# Editing a minibinder against a bacterial ASH domain

The surface this binder covers is mostly a patch of β-strands and their connecting loops, where small and hydrophobic side chains lie among charged ones. It belongs to an abnormal spindle-like microcephaly-associated protein ASH domain-containing protein from an Acidobacteriota bacterium. The binder has 74 residues, forming two helices joined by a long, proline-rich loop.

Target sequence: MENTTAPTTQRQGSSLATWFPTFVILIFATIFYSSSAVGQSITVAAVGPTRLDFGPQVSATTSRSRVIILANAGLDPMPVSQISVTGDFAATDECPRLLPAGEECRIWVSFKPAAEGVRAGRLIITDEAGTQRVVLFGTGMPVLKASQK

Starting binder: SERKLRRIRRILRRMIELIRILRGFPNNNPYNPPPPPPPDPDDEAPPTPDERIQYEIIQKLIRGARQLRRLLAQ

Modelled complex:
Amino acid sequence: MENTTAPTTQRQGSSLATWFPTFVILIFATIFYSSSAVGQSITVAAVGPTRLDFGPQVSATTSRSRVIILANAGLDPMPVSQISVTGDFAATDECPRLLPAGEECRIWVSFKPAAEGVRAGRLIITDEAGTQRVVLFGTGMPVLKASQK
Amino acid sequence: SERKLRRIRRILRRMIELIRILRGFPNNNPYNPPPPPPPDPDDEAPPTPDERIQYEIIQKLIRGARQLRRLLAQ
């Protein structure tokens, strides 16, 4: 005499759930490892000001520094591969090679006009979110004859 | 939750608008002379009014990003 006479008892005897945690772990591991190409980072670069006007500066002299802020307004760390400047301008920065999400860094720019008149250049930032550009201006002024005496 | 999703949507909409405003400032003028010496970080000129506005926008973007990250981590 026995409990196995009911097909219902047989259905309850199946312990297939005992393997479920192992299969779920393997599935997560496979998805996790294979999703590295799908797991694109979310980085949003914000740069400002987008334009710096240094105004008048005596030619061959160096201006005070001006500040440009690079911020990562994204959700993931943002690689910053290059910061460069063109024209009569120079730049130095405190930006880490990997700018954390929600963080910012400073870039200092100075102007030393090589000639009189309007001088222009660009600050170019290459990061994972793209290329950020800041327009740089200034006006070279004549060297005064007072410098002779 | 529905309230959490509405907050996230509002933060994203504001951040998108702030980015659009920031990127709408003019930034177009190329020249290429030889490079000058490096700038001095300890001798900063004061910012102009337009520069201050853009710094404030960036600070708002940073705060929005931090808030969004906290909400998504819940």
């Amino acid at each position: 005499m026995e409990n196995t006479t009911a097909p219902t008892t047989q259905r309850q005897g199946s312990s297939l759930a005992t393997w479920f945690p192992t299969f779920v772990i393997l599935i997560f591991a496979t998805i996790f490892y294979s999703s590295s190409a799908v797991g694109q980072s979310i980085t949003v670069a914000a740069v400002g000001p987008t334009r710096l006007d240094f105004g008048p500066q005596v030619s061959a002299t160096t201006s005070r520094s001006r500040v440009i802020i690079l911020a990562n307004a994204g959700l993931d760390p943002m690689p910053v591969s290059q910061i460069s400047v063109t024209g009569d301008f120079a730049a130095t920065d405190e930006c880490p090679r990997l700018l954390p999400a929600g963080e910012e860094c400073r870039i200092w720019v100075s102007f030393k006009p090589a000639a009189e008149g309007v001088r222009a250049g660009r600050l170019i930032i290459t990061d994972e979110a793209g290329t950020q550009r800041v327009v740089l201006f200034g006006t070279g002024m004549p060297v005064l004859k007072a410098s002779q005496k | 939750s529905e309230r959490k999703l509405r907050r996230i949507r509002r933060i994203l909409r504001r951040m998108i608008e702030l980015i659009r405003i920031l990127r709408g400032f003019p930034n177009n003028n190329p020249y290429n002379p030889p490079p000058p010496p490096p700038p001095d970080p300890d001798d900063e000129a004061p910012p102009t009014p337009d520069e201050r506005i853009q710094y404030e926008i960036i600070q708002k973007l940073i705060r929005g990003a931090r808030q969004l990250r906290r909400l998504l981590a819940q």

All structures and outcomes here are a model's predictions, plausible but untested by experiment. Each mutant is built on the best design so far, the incumbent, and compared with it.

## 1. I58F+A65V

Both edits enlarge side chains on the binder's second helix. I58 rests on target V47, G48 and I69, while A65 sits against target A73.

Introduced into this binder, I58F+A65V is a predicted setback for binding. The model cannot place the mutant with confidence, so there are no new contacts to read. Either larger side chain might hold the helix away from the target, but the pair does not tell us which.

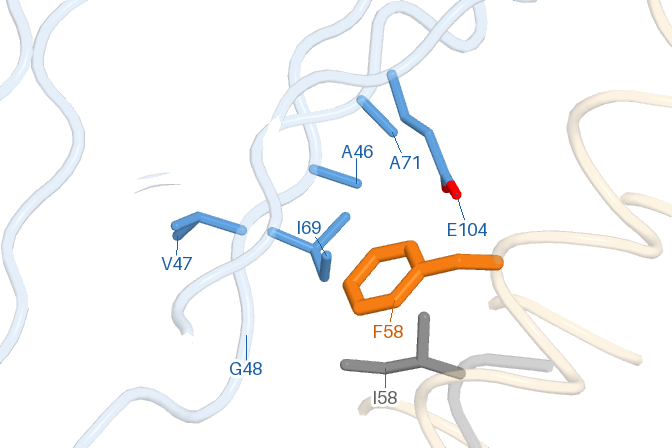
I58F near target V47, G48 and I69, with the old side chain in gray, the new one in orange and target residues in blue. These views use one predicted model apiece and draw its polar contacts as dashes; some don't hold up in repeat predictions, and the text doesn't count them.

## 2. N29I+Q59R

N29, in the binder's loop, lies against target A120. Q59, on the second helix, hydrogen-bonds to target E104.

When N29I+Q59R is introduced into the incumbent, predicted binding is essentially unchanged. I29 only grazes target A120, G121, R122 and V135. R59 finds no lasting partner, although arginine could in principle pair with E104. The Q59 hydrogen bond looks dispensable, unless the other edit offsets its loss. The starting design stays.

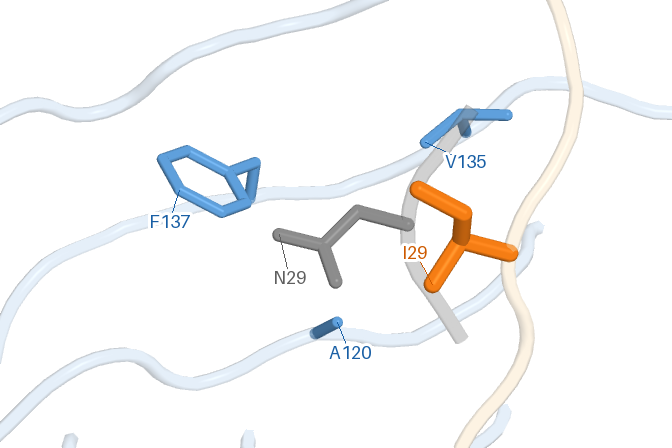
N29I beside target A120, V135 and F137.

## 3. Q54R+Q59N

Binder Q54 leans on target P49 and hydrogen-bonds to the backbone of T50. Binder Q59 again gives up the side chain that reaches target E104.

This pair tends to worsen binding in the model, and no reliable pose emerges. Since mutant 2 tolerates losing the Q59 bond, suspicion falls on Q54R, whose longer, charged side chain may not reproduce the backbone contact. Asparagine at 59 could still carry a cost of its own.

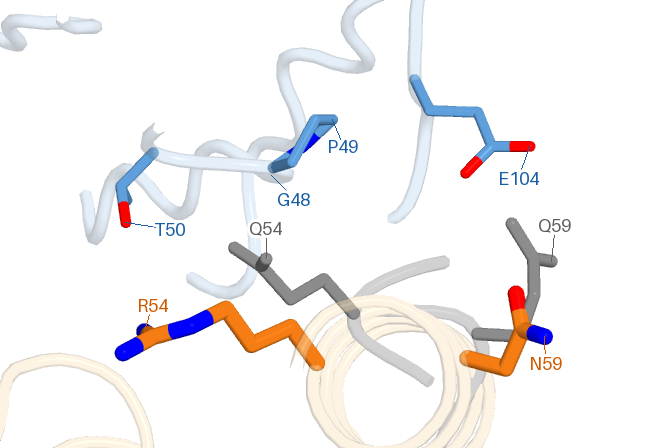
Q54R+Q59N with target G48, P49, T50 and E104.

## 4. E51K

Binder E51, on the second helix, touches target P49 and L52 and forms a salt bridge with target R66. Lysine reverses its charge.

For the binder in complex with the target, E51K is predicted to reduce affinity. The mutant has no dependable placement. As this is a single edit, the cost belongs to position 51, most likely because an attraction to the target's arginine becomes a repulsion.

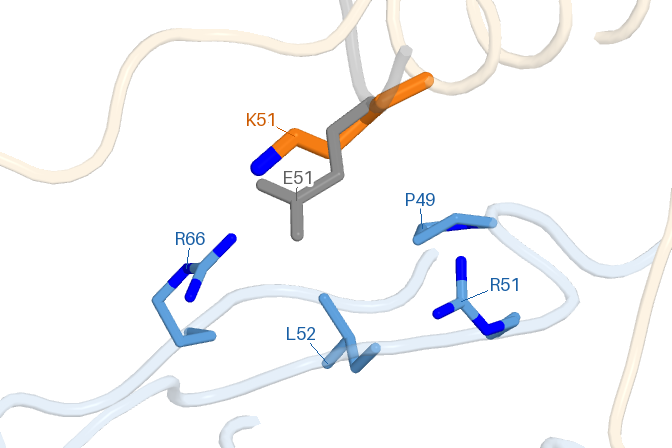
E51K among target P49, R51, L52 and R66.

## 5. Y31W+E51K

The same charge reversal opposite target R66 now comes with a loop edit. Binder Y31 lies on target R119 and A120 and makes a backbone hydrogen bond with T86.

The model's verdict on Y31W+E51K: probably a worse binder. Again the pose is uncertain. E51K alone is enough to do this, so all we learn about tryptophan at 31 is that it offers no rescue.

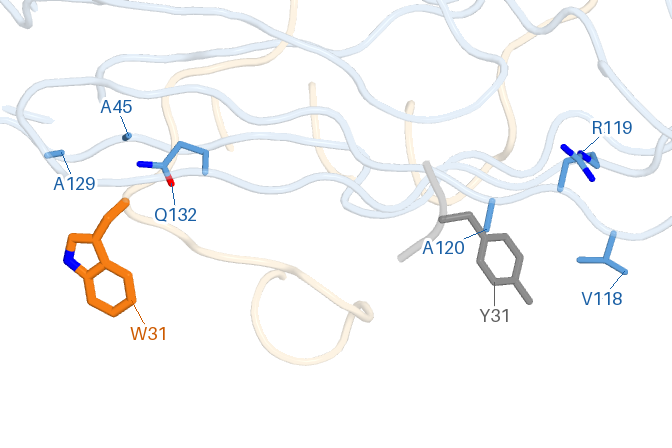
Y31W, laid onto the earlier design's pose, with target V118, R119 and A120.

## 6. I58S+L61M

Serine puts a small polar group where binder I58 covers target V47, G48 and I69. One helical turn along, binder L61 just brushes target A46 and A73.

Against the incumbent, I58S+L61M is predicted to be weaker. The model settles on no clear complex. Lost hydrophobic packing at 58 is the natural explanation, since leucine to methionine is a mild swap at a marginal contact, but neither edit is tested alone.

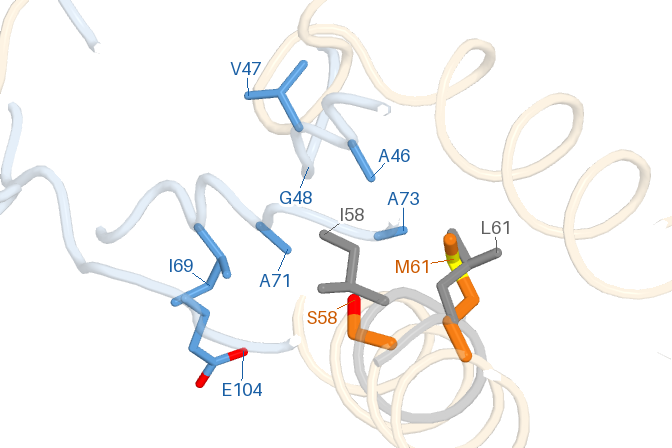
I58S+L61M, laid onto the earlier design's pose, near target A46, V47, G48, I69 and A73.

## 7. L22Y+D40E

L22, on the binder's first helix, contacts target A46. D40, in the loop, has a backbone hydrogen bond with target S65.

In this binder, L22Y+D40E is expected to set binding back. No trustworthy pose results. Tyrosine may be too bulky beside A46, or glutamate may alter how the loop lies, and the contacts cannot decide between them.

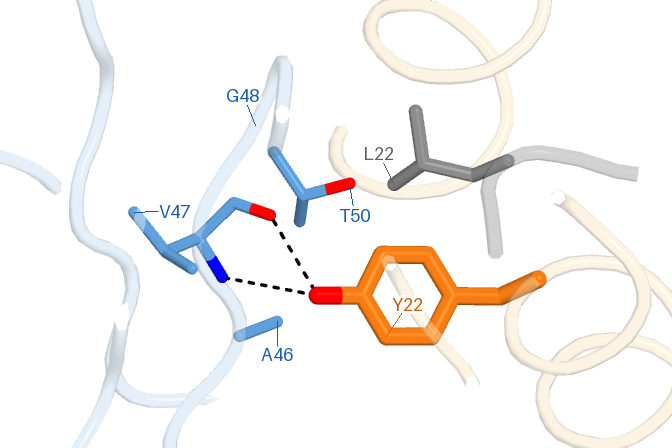
L22Y next to target A46, V47, G48 and T50.

## 8. I58F+L61S

Phenylalanine again replaces binder I58 over target V47, G48 and I69. This time binder L61, in light contact with target A46 and A73, shrinks to serine.

With I58F+L61S in the incumbent, modelled binding is weakened, and the binder's position is unresolved. A smaller neighbor evidently does not make the ring workable. I58F is shared with mutant 1, which points toward it without isolating it.

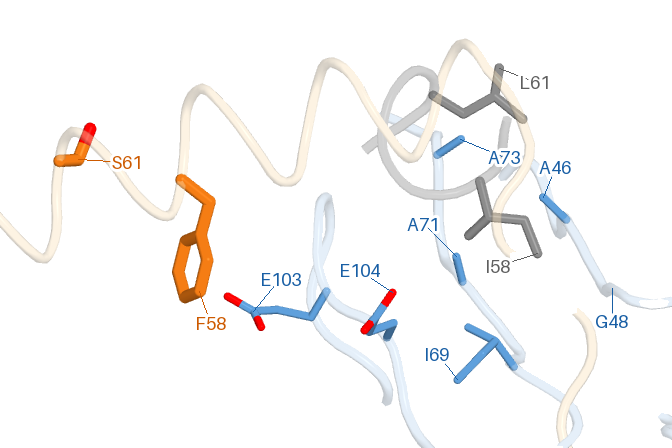
I58F+L61S, laid onto the earlier design's pose, with target A46, G48, I69 and A73.

## 9. I58W+Q59H

Tryptophan brings still more bulk to binder I58's site on target V47, G48 and I69. Histidine replaces binder Q59, the partner of target E104.

This combination tends to lower predicted binding, with no convincing pose. Mutants with phenylalanine, serine or tryptophan at 58 have all fared worse. Each carries a second edit, but the pattern suggests a site that suits a medium-sized aliphatic side chain.

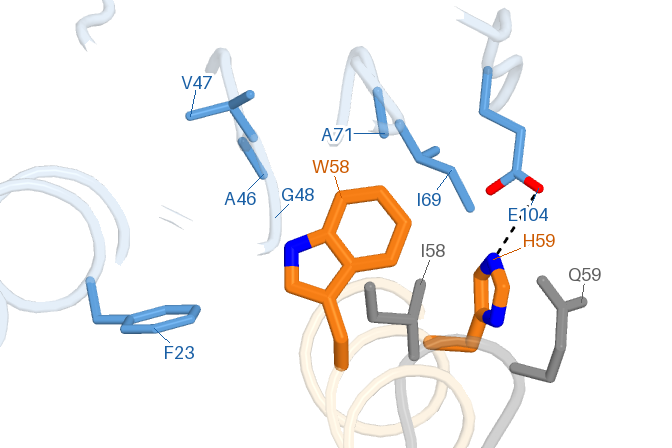
I58W+Q59H near target V47, G48, I69 and E104.

## 10. P33Y+E44M

Both edits are in the binder's loop. P33 rests on target G87 and D88. E44 contacts target V67 and W108, hydrogen-bonds to W108, makes a backbone hydrogen bond with R64 and forms a salt bridge with R106.

In the modelled complex, P33Y+E44M is an affinity-neutral change. Neither new residue keeps a steady contact. The pose shifts, and binder F25, Y31 and P36 lose their packing on target T50, R119 and D88, respectively. That so much can go at no clear cost suggests these contacts contribute little. The starting design remains the incumbent.

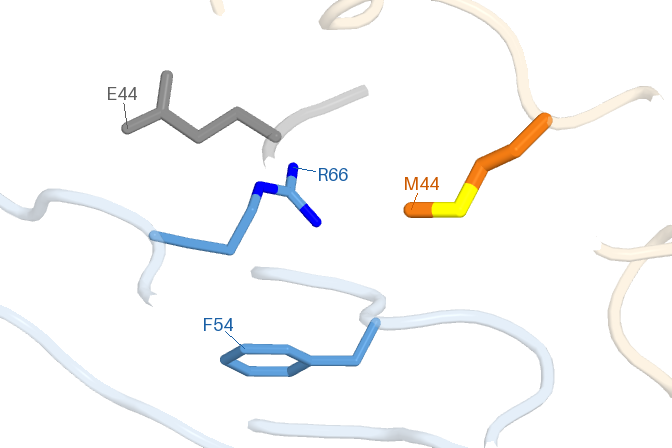
E44M, with the old binder laid onto the new pose, near target F54 and R66.

## 11. P26N+N32Q

P26, near the end of the binder's first helix, sits against target R51. N32, in the loop, only skims target T86 and G87.

The prediction for P26N+N32Q: probably a much better binder. N26 now lies on target T50, while Q32 holds no regular contact. The pose shifts, and binder F25, Y31 and P33 come away from target T50, R119 and G87, respectively.

Replacing proline frees the backbone and adds a side chain able to hydrogen-bond, which may let the helix end seat better. The edits arrive together, though, so neither can claim the gain. Both carry forward in the new incumbent.

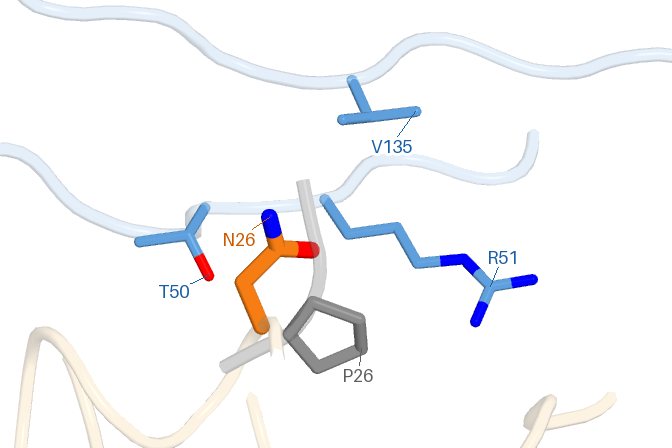
P26N beside target T50, R51 and V135.

## 12. P34N+L61W

In the new incumbent, the binder's loop residue P34 lightly touches target D53 and G55. Binder L61 sits at the fringe of target A46 and A73.

Compared with the incumbent, P34N+L61W is predicted to be far weaker. The model no longer finds a credible pose. Tryptophan may crowd the helix off the target, or losing proline may loosen the loop. Either way, a light contact does not guarantee that a position is free to change.

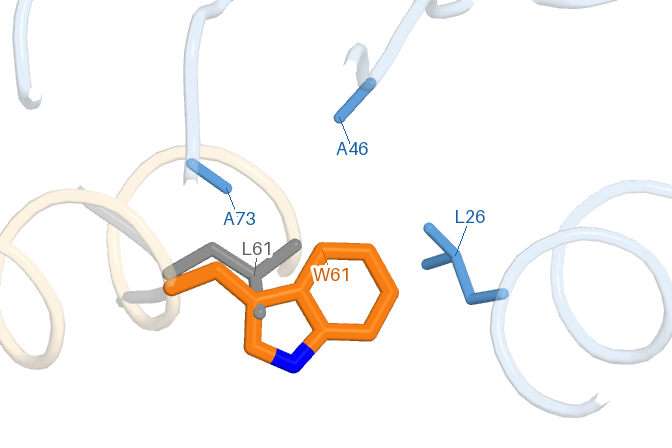
L61W with target L26, A46 and A73.

## 13. I62L

Binder I62, on the second helix, packs against target A71, G102 and E104. Leucine has the same size but branches farther from the backbone.

Introduced here, I62L is predicted to be neutral for binding. L62 keeps those neighbors and adds target E103, while binder R66 loses its salt bridge to that same glutamate. The changes may cancel, or both may be minor. The incumbent keeps isoleucine.

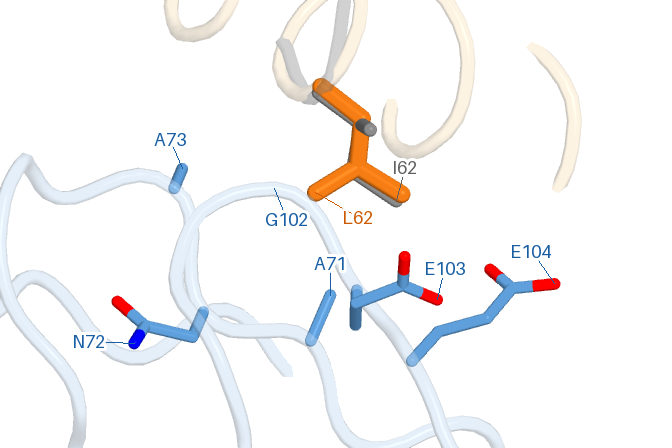
I62L, with the old binder laid onto the new pose, near target A71, G102, E103 and E104.

## 14. P41D

In the starting design, the binder's loop residue P41 touches target T92 and W108, but in the incumbent it has no stable contact.

When P41D is introduced, predicted binding improves. D41 has no stable contact either, and binder L22 loses its packing on target A46, so the contacts do not explain the gain. A more flexible loop or a longer-range charge effect is possible. P41D joins the incumbent.

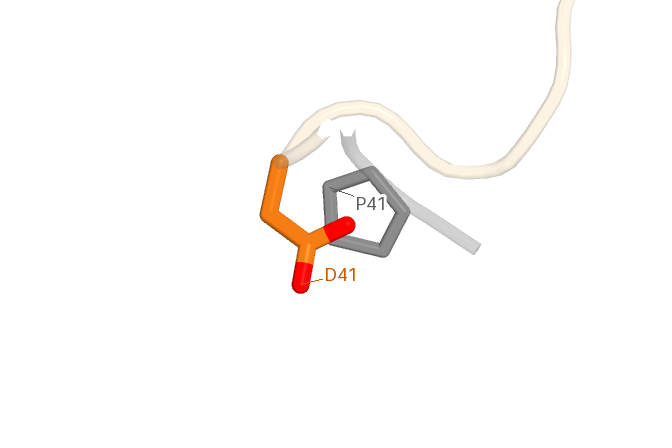
P41D, with the old binder laid onto the new pose and no target residue close enough to draw.

## 15. Y31G

Binder Y31 now lies against target D53. Glycine removes its side chain entirely.

Y31G tends to leave predicted binding alone. G31 makes no persistent contact, which suggests that the ring's packing on D53 adds little. The incumbent is unchanged.

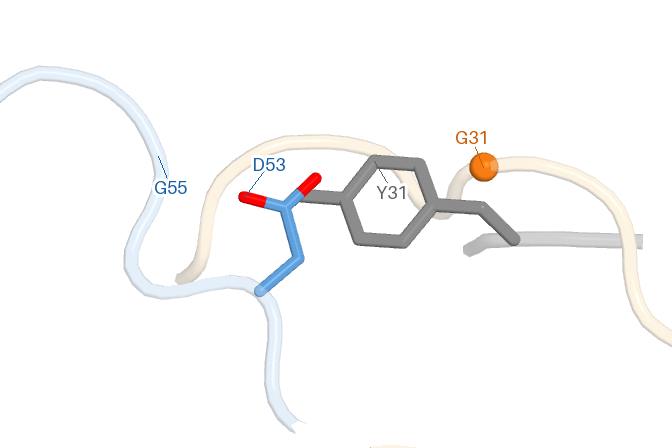
Y31G near target D53 and G55.

## 16. N29D+Y31G

Binder Y31, which touches target D53, again becomes glycine. Binder N29, in faint contact with target R51, takes on a negative charge.

For this complex, N29D+Y31G is predicted to reduce affinity. Neither new residue holds on to the target. Binder N26 loses the hydrogen bond to target T50 and the packing on R51 that it has in the incumbent, while binder L5 and I8 gain contact with target F20.

Y31G alone is neutral, so N29D appears responsible, at least alongside glycine. It may unsettle the junction of helix and loop around N26. Neither edit is kept.

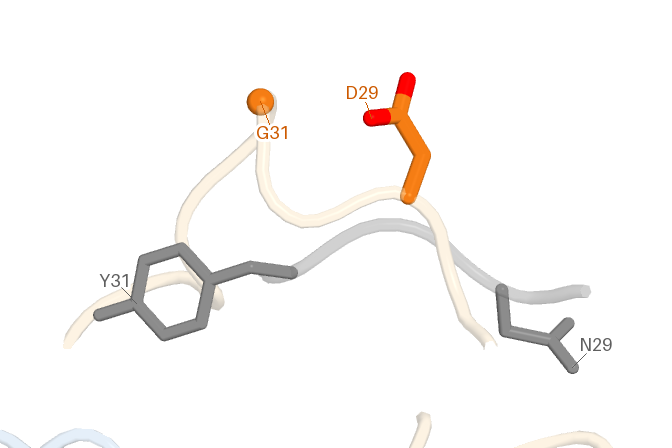
N29D+Y31G, with the old binder laid onto the new pose and no target residue within drawing range.

## The final design

The best design is mutant 14, which carries P26N+N32Q+P41D. It is predicted to bind far better than the start, and its interface is modelled with confidence.

Final binder: SERKLRRIRRILRRMIELIRILRGFNNNNPYQPPPPPPPDDDDEAPPTPDERIQYEIIQKLIRGARQLRRLLAQ

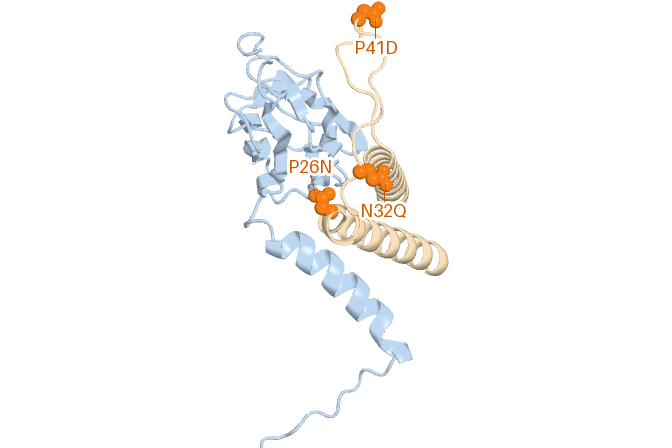
The whole final complex, with the target in pale blue, the binder in pale orange and the side chains that differ from the start as orange spheres.

## What this target wants

The predictions favor keeping the binder's second helix much as it starts. The clearest preference is an acid at binder 51, facing target R66. Paired edits also support glutamine at 54 for the backbone of target T50, and isoleucine at 58 over target V47, G48 and I69. At 62, isoleucine and leucine do equally well.

Binder Y55, A65, R66, R69 and L72 extend that face from target P49 and I69 to A73, L75 and A101 through E103, though none is tested alone. On the first helix, binder R9 and I16 rest on target F20 and I27, also untested.

Elsewhere, the model favors asparagine at binder 26, hydrogen-bonded to target T50, together with glutamine at 32, and it favors aspartate at 41. Binder D43 and A45 hold target S65 through backbone hydrogen bonds, while the side chains at 31 and 44 look more negotiable.

The predictions argue against lysine at 51, aromatic rings or serine at 58, and aspartate at 29 alongside glycine at 31. They also call for caution at 61, where every replacement appears in a mutant expected to bind worse.